# A minibinder for a Parcubacteria nucleotidase

A phenylalanine on a short strand lies at the centre of this site on a nucleotidase from the unclassified Parcubacteria group, with tyrosines, aliphatic side chains and several arginines around it. All structures and outcomes here come from computer modelling and remain untested predictions.

Target sequence: MKHAPKKSNAFLWTKIGIDIDGVLIDFTDMKVRLAKRLGYCIRPHETHGVVLKKIMSRHNYEKLQRHIYGKATLALPPVAGAIKGFTYLSSRADVYVISRREAGRHYPRQWFAAHFHSFPQERIFFVGRDEYKERIAKRLGLEVFLDDRLSVLKGLPSVRQKFLLDPHSVFTKLPHGINRISSWPQFMRRVKRFL

Starting binder: DDDDDDEEDDEELRRLLRRLEELGEDGEDSDEAEEIYIEVQFLAVREGIPFNRDPMLFILKNFLEESGRSADSFTIEDLRRFAREYEEERARQ

The two are predicted to dock like this:
């Protein structure tokens, strides 16, 4: 019996959506430092917004938010493995970046340009609401989406392959159809075969 | 054919810019403005124009305030030219 040839690639993943904050930009160390200055001793695994909101008062959380989403963004490092992983994806697939950070978008745009020099600017969407992520994903025909927020991925019914970047297992239970990954290298191992 | 596709993109751009003009300065941060910006960006993706939302605001404001041309005369090639001019000005900074 003969096996099907390799060229039966009916399920190639050619259109990929990627979030920015928490996926490409690493806020962990800055959040730990800022929280400490505000009187909170937190660990890296407590820096995700879902957890941090429960630890900090609303006032102090908003103060931290205003700082990290301002000019301080420009000093933030990339997530480990993100430079190599994103660069590789961009050379093999149609990558689009979709970020909720419409307000104050100048800083993440500048950060992105500094770290991903040749990426086409028109493929970076900044939106004011998560609902626009699904609208864009559907219009572009995105097959894959990587985000660090479970609520966002649950709102992407048009995207078949949803990946949650969750290195600290902040989300204890995932709906069927959402794939947990702990790192960019793990994400790349899942995706490379389909490029 | 190809000429029809170019004219369709021009007309779509004009419709979007007319809607944006009608919102005025007070409407620029509205949900409707955001929808318009997103639709212009889809055109830029299709046409391979190195565009982001900031050049769109710059292009519209300059077109309406300085040139005397209306949105009705704006084309995809106008958008490409202004996106290029924006990139050149940014590189000088």

The binder lays its second helix across target Phe125, Tyr132 and Ile136, while the following loop and third helix reach Arg105 and Arg109. Below, residues numbered 96 or higher are the target's, and lower numbers are the binder's. Each trial is built on and compared with the parent, the best design so far.

## Ile49Tyr/Asn52Asp

Ile49Tyr/Asn52Asp greatly reduces predicted binding, and no reliable pose emerges. Both positions lie in the loop after helix 2, where Ile49 only grazes Glu122, while Asn52 rests on Arg109 and hydrogen-bonds to Gln121. Aspartate lacks the amide's hydrogen-bond donor and adds charge near Glu122, though the bulky tyrosine could also be responsible.

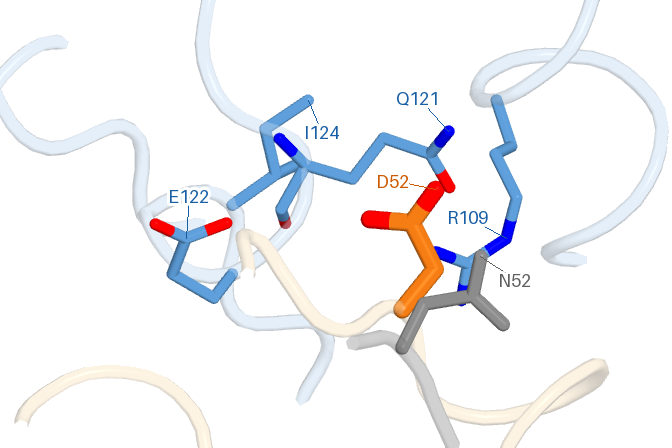
Asn52Asp overlaid on the parent's pose near Arg109, Gln121 and Glu122, with the old side chain gray, the new one orange and target residues blue. Only one of the repeated predictions is pictured each time, with dashes for its possible hydrogen bonds; only those that persist from model to model count as bonds in the text.

## Arg53Phe/Glu87Phe

With Arg53Phe/Glu87Phe, predicted binding is essentially unchanged, and the parent stays. Replacing Arg53 in helix 3 removes a positive charge beside Arg105, which gains a salt bridge with Glu34. However, Phe53 gives up the packing on Arg105 and only brushes Arg109, so gains and losses may cancel. Phe87 in helix 4 makes no lasting contact.

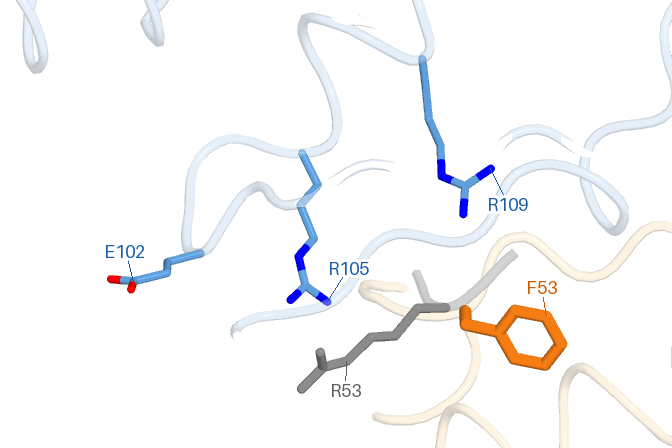
Arg53Phe with Glu102, Arg105 and Arg109.

## Phe42Glu/Asp72Ser

Phe42Glu/Asp72Ser sharply reduces predicted binding and leaves the pose uncertain. Phe42 in helix 2 sits against Phe125, Ile136, Arg139 and Leu140. Putting a carboxylate on this largely nonpolar patch is the likelier cause, since loop residue Asp72 has no stable target contact.

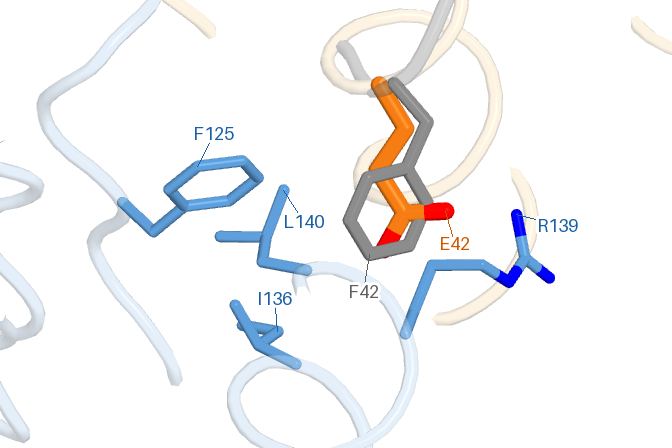
Phe42Glu overlaid on the parent's pose near Phe125, Ile136, Arg139 and Leu140.

## Glu39Arg/Glu87Met

After Glu39Arg/Glu87Met, predicted binding is much reduced, with no dependable pose. Glu39 in helix 2 forms a salt bridge with Arg139, and reversing its charge probably turns attraction into repulsion. Glu87 hardly reaches Gln121 and has already tolerated a hydrophobic replacement.

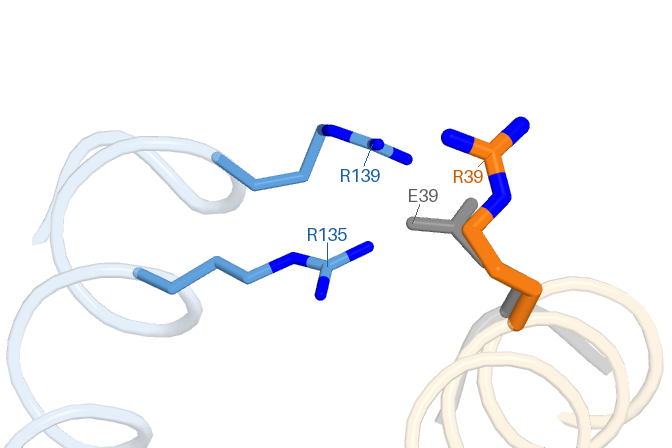
Glu39Arg overlaid on the parent's pose near Arg135 and Arg139.

## Phe42Leu/Val45Phe/Asn52Asp

Phe42Leu/Val45Phe/Asn52Asp strongly reduces predicted binding, and the model cannot place the binder with confidence. Val45 in helix 2 fits among Tyr96, Glu122 and Phe125, where a ring may be too large. The simultaneous changes at the nonpolar patch and in the loop prevent singling out one cause.

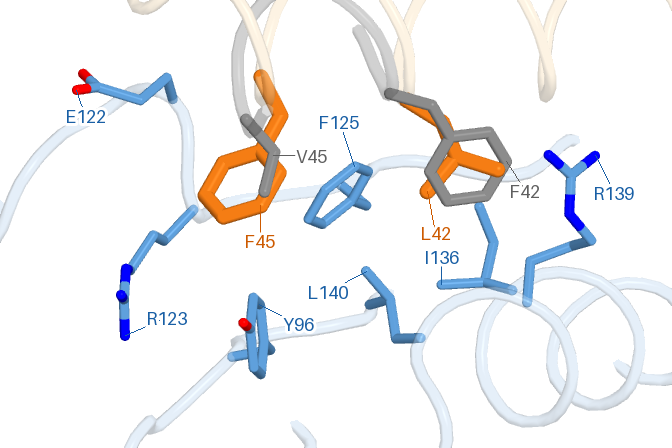
Phe42Leu and Val45Phe with Tyr96, Glu122, Phe125, Ile136 and Leu140.

## Phe42Leu/Asn52Tyr

Phe42Leu/Asn52Tyr improves predicted binding and becomes the parent. Leu42 keeps the contacts with Phe125, Arg139 and Leu140 but no longer reaches Ile136. Tyr52 trades the hydrogen bond to Gln121 for packing against Arg109, Gln121 and Glu122, whose long side chains plausibly suit a flat ring. Neither substitution can be credited alone, but leucine at 42 is evidently tolerated.

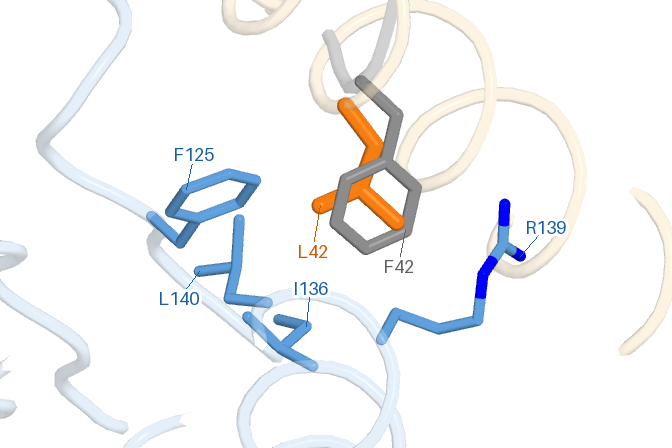
Phe42Leu with Phe125, Ile136, Arg139 and Leu140.

## Gly48Lys/Ser67Gly

With Gly48Lys/Ser67Gly, predicted binding is improved, and both are carried forward. Loop residue Lys48 only skims Glu122, as the glycine did, and position 67 in helix 3 stays off the interface. A positive charge near Glu122 might help, but the contacts do not explain the gain.

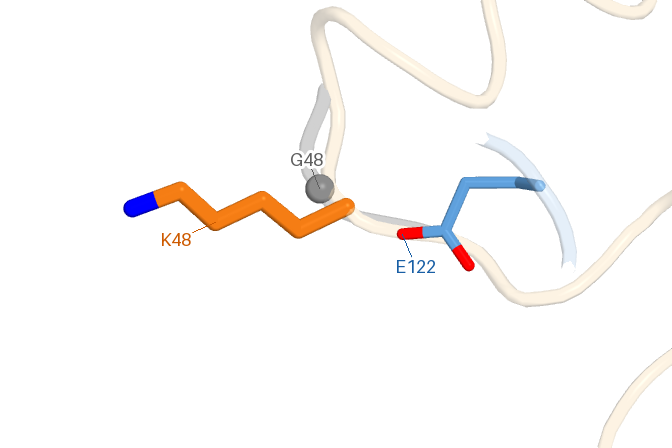
Gly48Lys with Glu122.

## Glu39Phe/Val45Phe

Glu39Phe/Val45Phe leaves predicted binding greatly reduced and the pose unresolved. In this parent, Glu39 pairs with both Arg135 and Arg139, salt bridges that phenylalanine cannot form. The second ring may crowd Tyr96, Glu122, Arg123 and Phe125, which surround Val45.

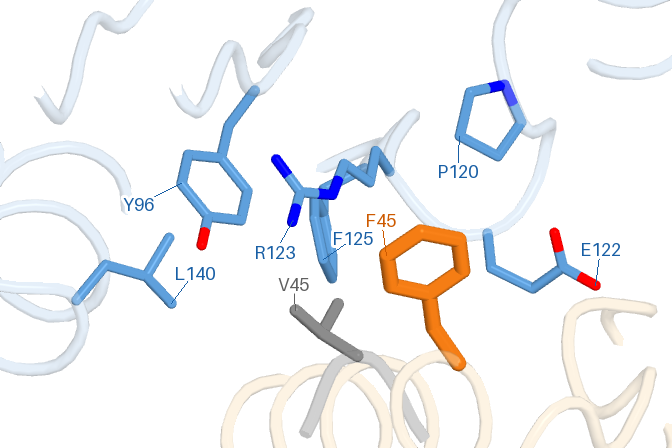
Val45Phe with Tyr96, Glu122, Arg123 and Phe125.

## Glu12Asp/Glu34Tyr

Glu12Asp/Glu34Tyr markedly reduces predicted binding. Glu34 in helix 2 lies against Tyr132 and hydrogen-bonds to the Gly128 backbone. Tyr34 keeps both interactions, packs on Val127 and adds backbone hydrogen bonds to Phe126 and Val127. Yet Asp31 and Ile38 lose their contacts with Tyr132, and Val45 leaves Tyr96, suggesting that the ring displaces the helix. Asp12 in helix 1 loses only a faint contact with Arg139.

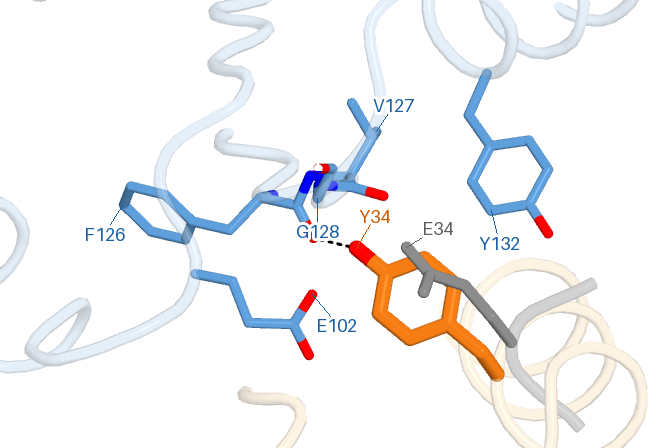
Glu34Tyr with Phe126, Val127, Gly128 and Tyr132.

## Gln41Glu/Ile49Leu

Under Gln41Glu/Ile49Leu, predicted binding is severely reduced and no convincing pose remains. Gln41 in helix 2 rests on Phe125 and hydrogen-bonds to the backbone of Glu122 and Ile124. Glutamate has the same shape but cannot donate to backbone carbonyls, which probably matters more than the mild change at peripheral Ile49.

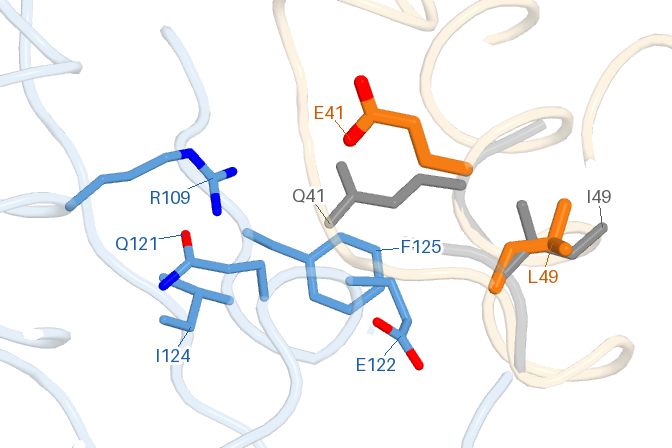
Gln41Glu and Ile49Leu overlaid on the parent's pose near Glu122, Ile124 and Phe125.

## Glu35Tyr/Leu42Ile/Ala44Gln

Glu35Tyr/Leu42Ile/Ala44Gln, all in helix 2, reduces predicted binding by a wide margin. Tyr35 lies on Arg135 where the glutamate lay on Tyr132, Ile42 misses Leu140, and Gln44 loses alanine's slight contact with Glu122. The loop also shifts, with Phe51 meeting Arg109 and Glu122 as Tyr52 leaves Arg109 and Gln121. The cost may be spread over these changes.

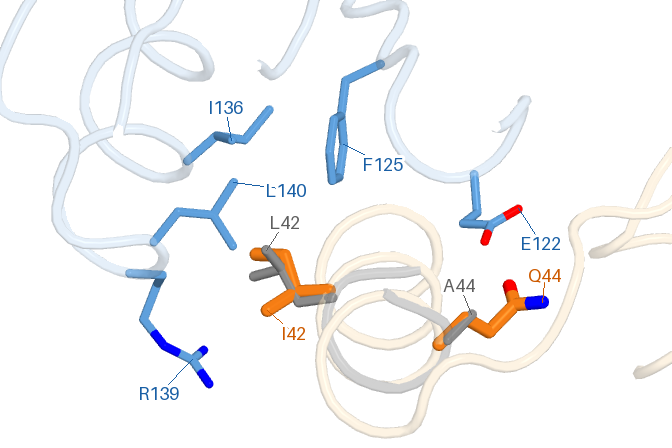
Leu42Ile and Ala44Gln with Glu122, Phe125, Arg139 and Leu140.

## Asp31Ile/Ile38Lys/Ile49Val

Predicted binding for Asp31Ile/Ile38Lys/Ile49Val is much reduced. Early in helix 2, Ile31 loses aspartate's salt bridge with Arg129 and its backbone hydrogen bond to Tyr132. Lys38 abandons Tyr132 and Ile136 for Val127 and a salt bridge with Glu102. Glu34 and Glu35 also come off Tyr132, so the new ion pair seems a poor trade. Val49 remains marginal.

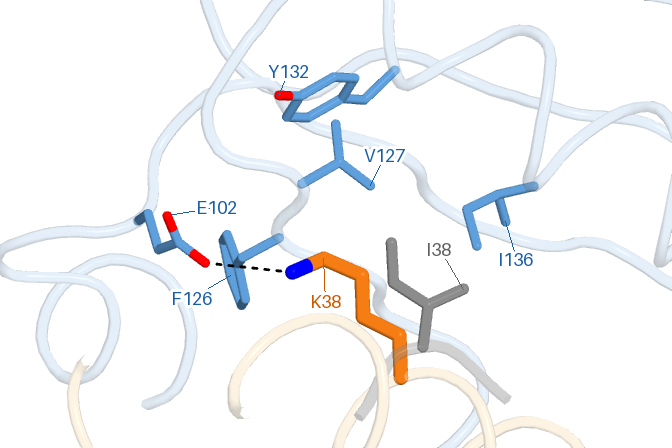
Ile38Lys with Glu102, Val127, Tyr132 and Ile136.

## Glu34Gly/Val45Ile

Glu34Gly/Val45Ile greatly reduces predicted binding, without yielding a trustworthy pose. Glycine removes the side chain that meets Gly128 and Tyr132, and tends to destabilize helices. Isoleucine adds a carbon beside Tyr96 and Phe125, where space may be tight. Either could account for the loss.

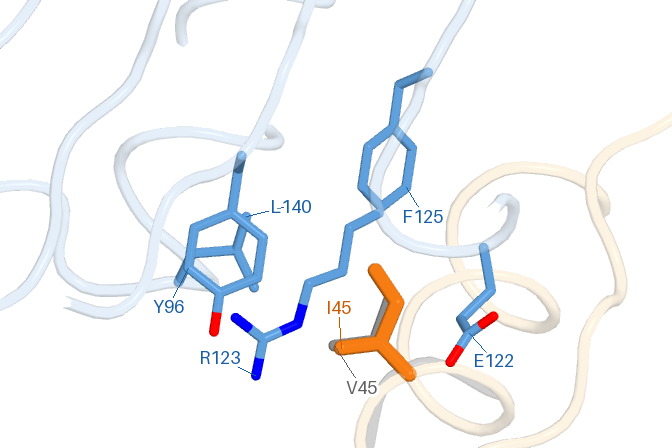
Val45Ile overlaid on the parent's pose near Tyr96, Glu122 and Phe125.

## Glu39Asp/Ile49Tyr

With Glu39Asp/Ile49Tyr, predicted binding is strongly reduced. Asp39 still pairs with Arg135 and Arg139, and Tyr49 grazes Glu122 just as isoleucine does, so the contacts offer no explanation. Aspartate's lower helix propensity or a disturbed loop might contribute.

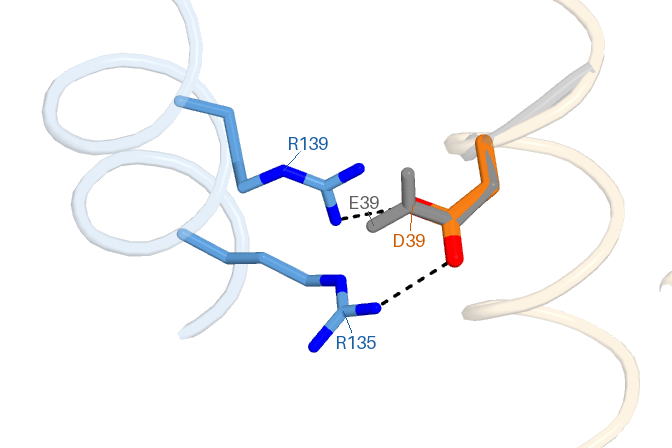
Glu39Asp with Arg135 and Arg139.

## Ile38His/Glu39Tyr

Ile38His/Glu39Tyr sharply reduces predicted binding and gives no settled pose. Histidine brings a polar ring to the hydrophobic contact with Tyr132 and Ile136, while tyrosine removes the charge facing Arg135 and Arg139. Both probably suit their surroundings less well.

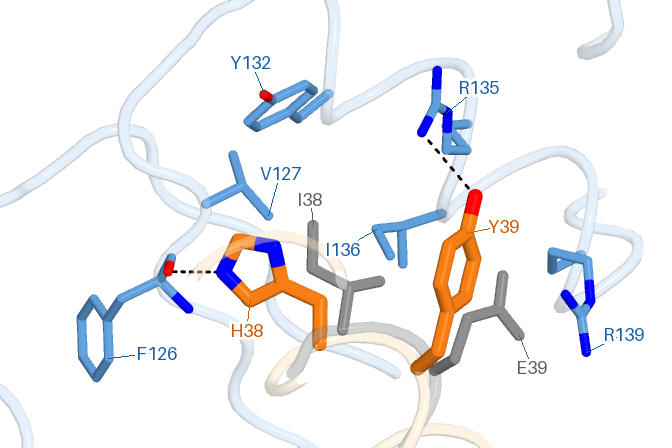
Ile38His and Glu39Tyr with Tyr132, Arg135, Ile136 and Arg139.

## Asp31Trp/Pro50Lys

For Asp31Trp/Pro50Lys, predicted binding is heavily reduced and the binder's placement is unclear. Tryptophan cannot replace the salt bridge with Arg129 and may be too bulky beside Tyr132. Pro50 scarcely meets Glu122, but losing its rigidity could loosen the loop.

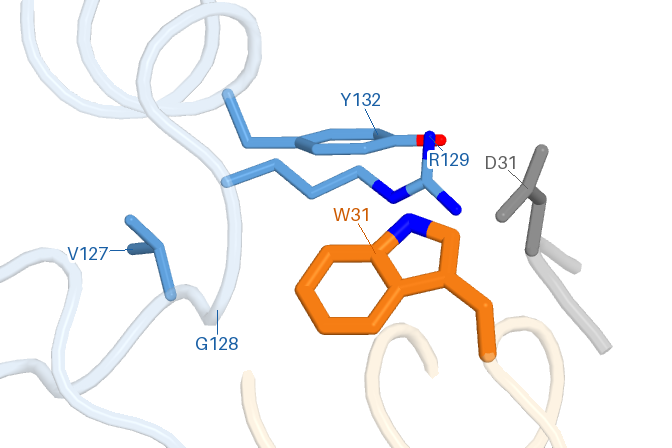
Asp31Trp with Gly128, Arg129 and Tyr132.

## Asp10Glu/Asp26Glu/Pro55Ile

Asp10Glu/Asp26Glu/Pro55Ile improves predicted binding, making this the new parent. The positions lie in helix 1, a loop and helix 3, and none holds a target contact before or after. Elsewhere, Glu34 gains a salt bridge with Arg105, and Gln41 packs against Glu122. The effect is presumably indirect, perhaps through the binder's fold, and the same salt bridge brought no net gain with Arg53Phe/Glu87Phe.

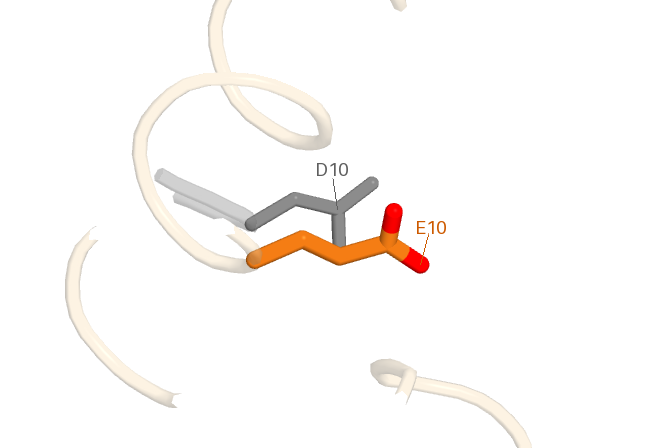
Asp10Glu, with no target residue near enough to be drawn.

## Asp31Trp/Glu35Val/Lys48Tyr

Asp31Trp/Glu35Val/Lys48Tyr greatly reduces predicted binding, and no credible pose is found. In this parent, Asp31 pairs with Arg129, while Glu35 pairs with Arg135 and lies against Tyr132. Removing both acids is a likely cause, although Tyr48 also takes away the positive charge near Glu122.

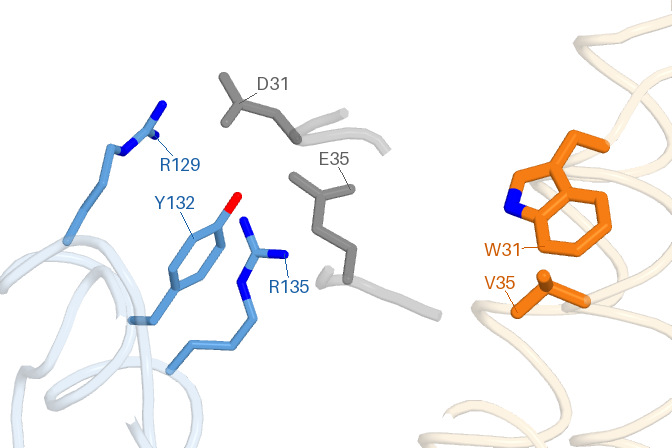
Asp31Trp and Glu35Val overlaid on the parent's pose near Arg129, Tyr132 and Arg135.

## The resulting design and what the site favors

The best design carries Asp10Glu/Asp26Glu/Phe42Leu/Gly48Lys/Asn52Tyr/Pro55Ile/Ser67Gly. Its predicted binding is greatly improved over the start, and its interface is modelled with confidence.

Final binder: DDDDDDEEDEEELRRLLRRLEELGEEGEDSDEAEEIYIEVQLLAVREKIPFYRDIMLFILKNFLEEGGRSADSFTIEDLRRFAREYEEERARQ

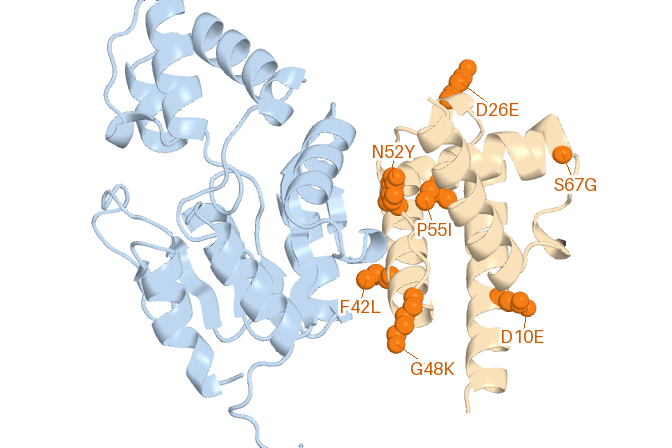
The final complex, with the target pale blue, the binder pale orange and side chains that differ from the start as orange spheres.

The predictions favor a helix with a compact hydrophobic face: Ile38 on Val127, Tyr132 and Ile136, leucine or phenylalanine at 42 on Phe125 and Leu140, and a small Val45 beside Tyr96. Gln41 supplies a neutral amide for the backbone of Glu122 and Ile124. Acids border this face, with Asp31 meeting Arg129, Glu34 meeting Arg105 and the Gly128 backbone, Glu35 meeting Arg135, and Glu39 meeting Arg139. In the loop, tyrosine at 52 fits against Arg109 and Gln121.

Because substitutions are tested in groups, individual preferences are inferred. The predictions argue against charge at 38, 41 or 42, larger side chains at 45, aspartate at 52, and replacing the bordering acids, especially with aromatic rings. Extra contacts at one position appear not to pay when its neighbours lose their hold on Tyr132.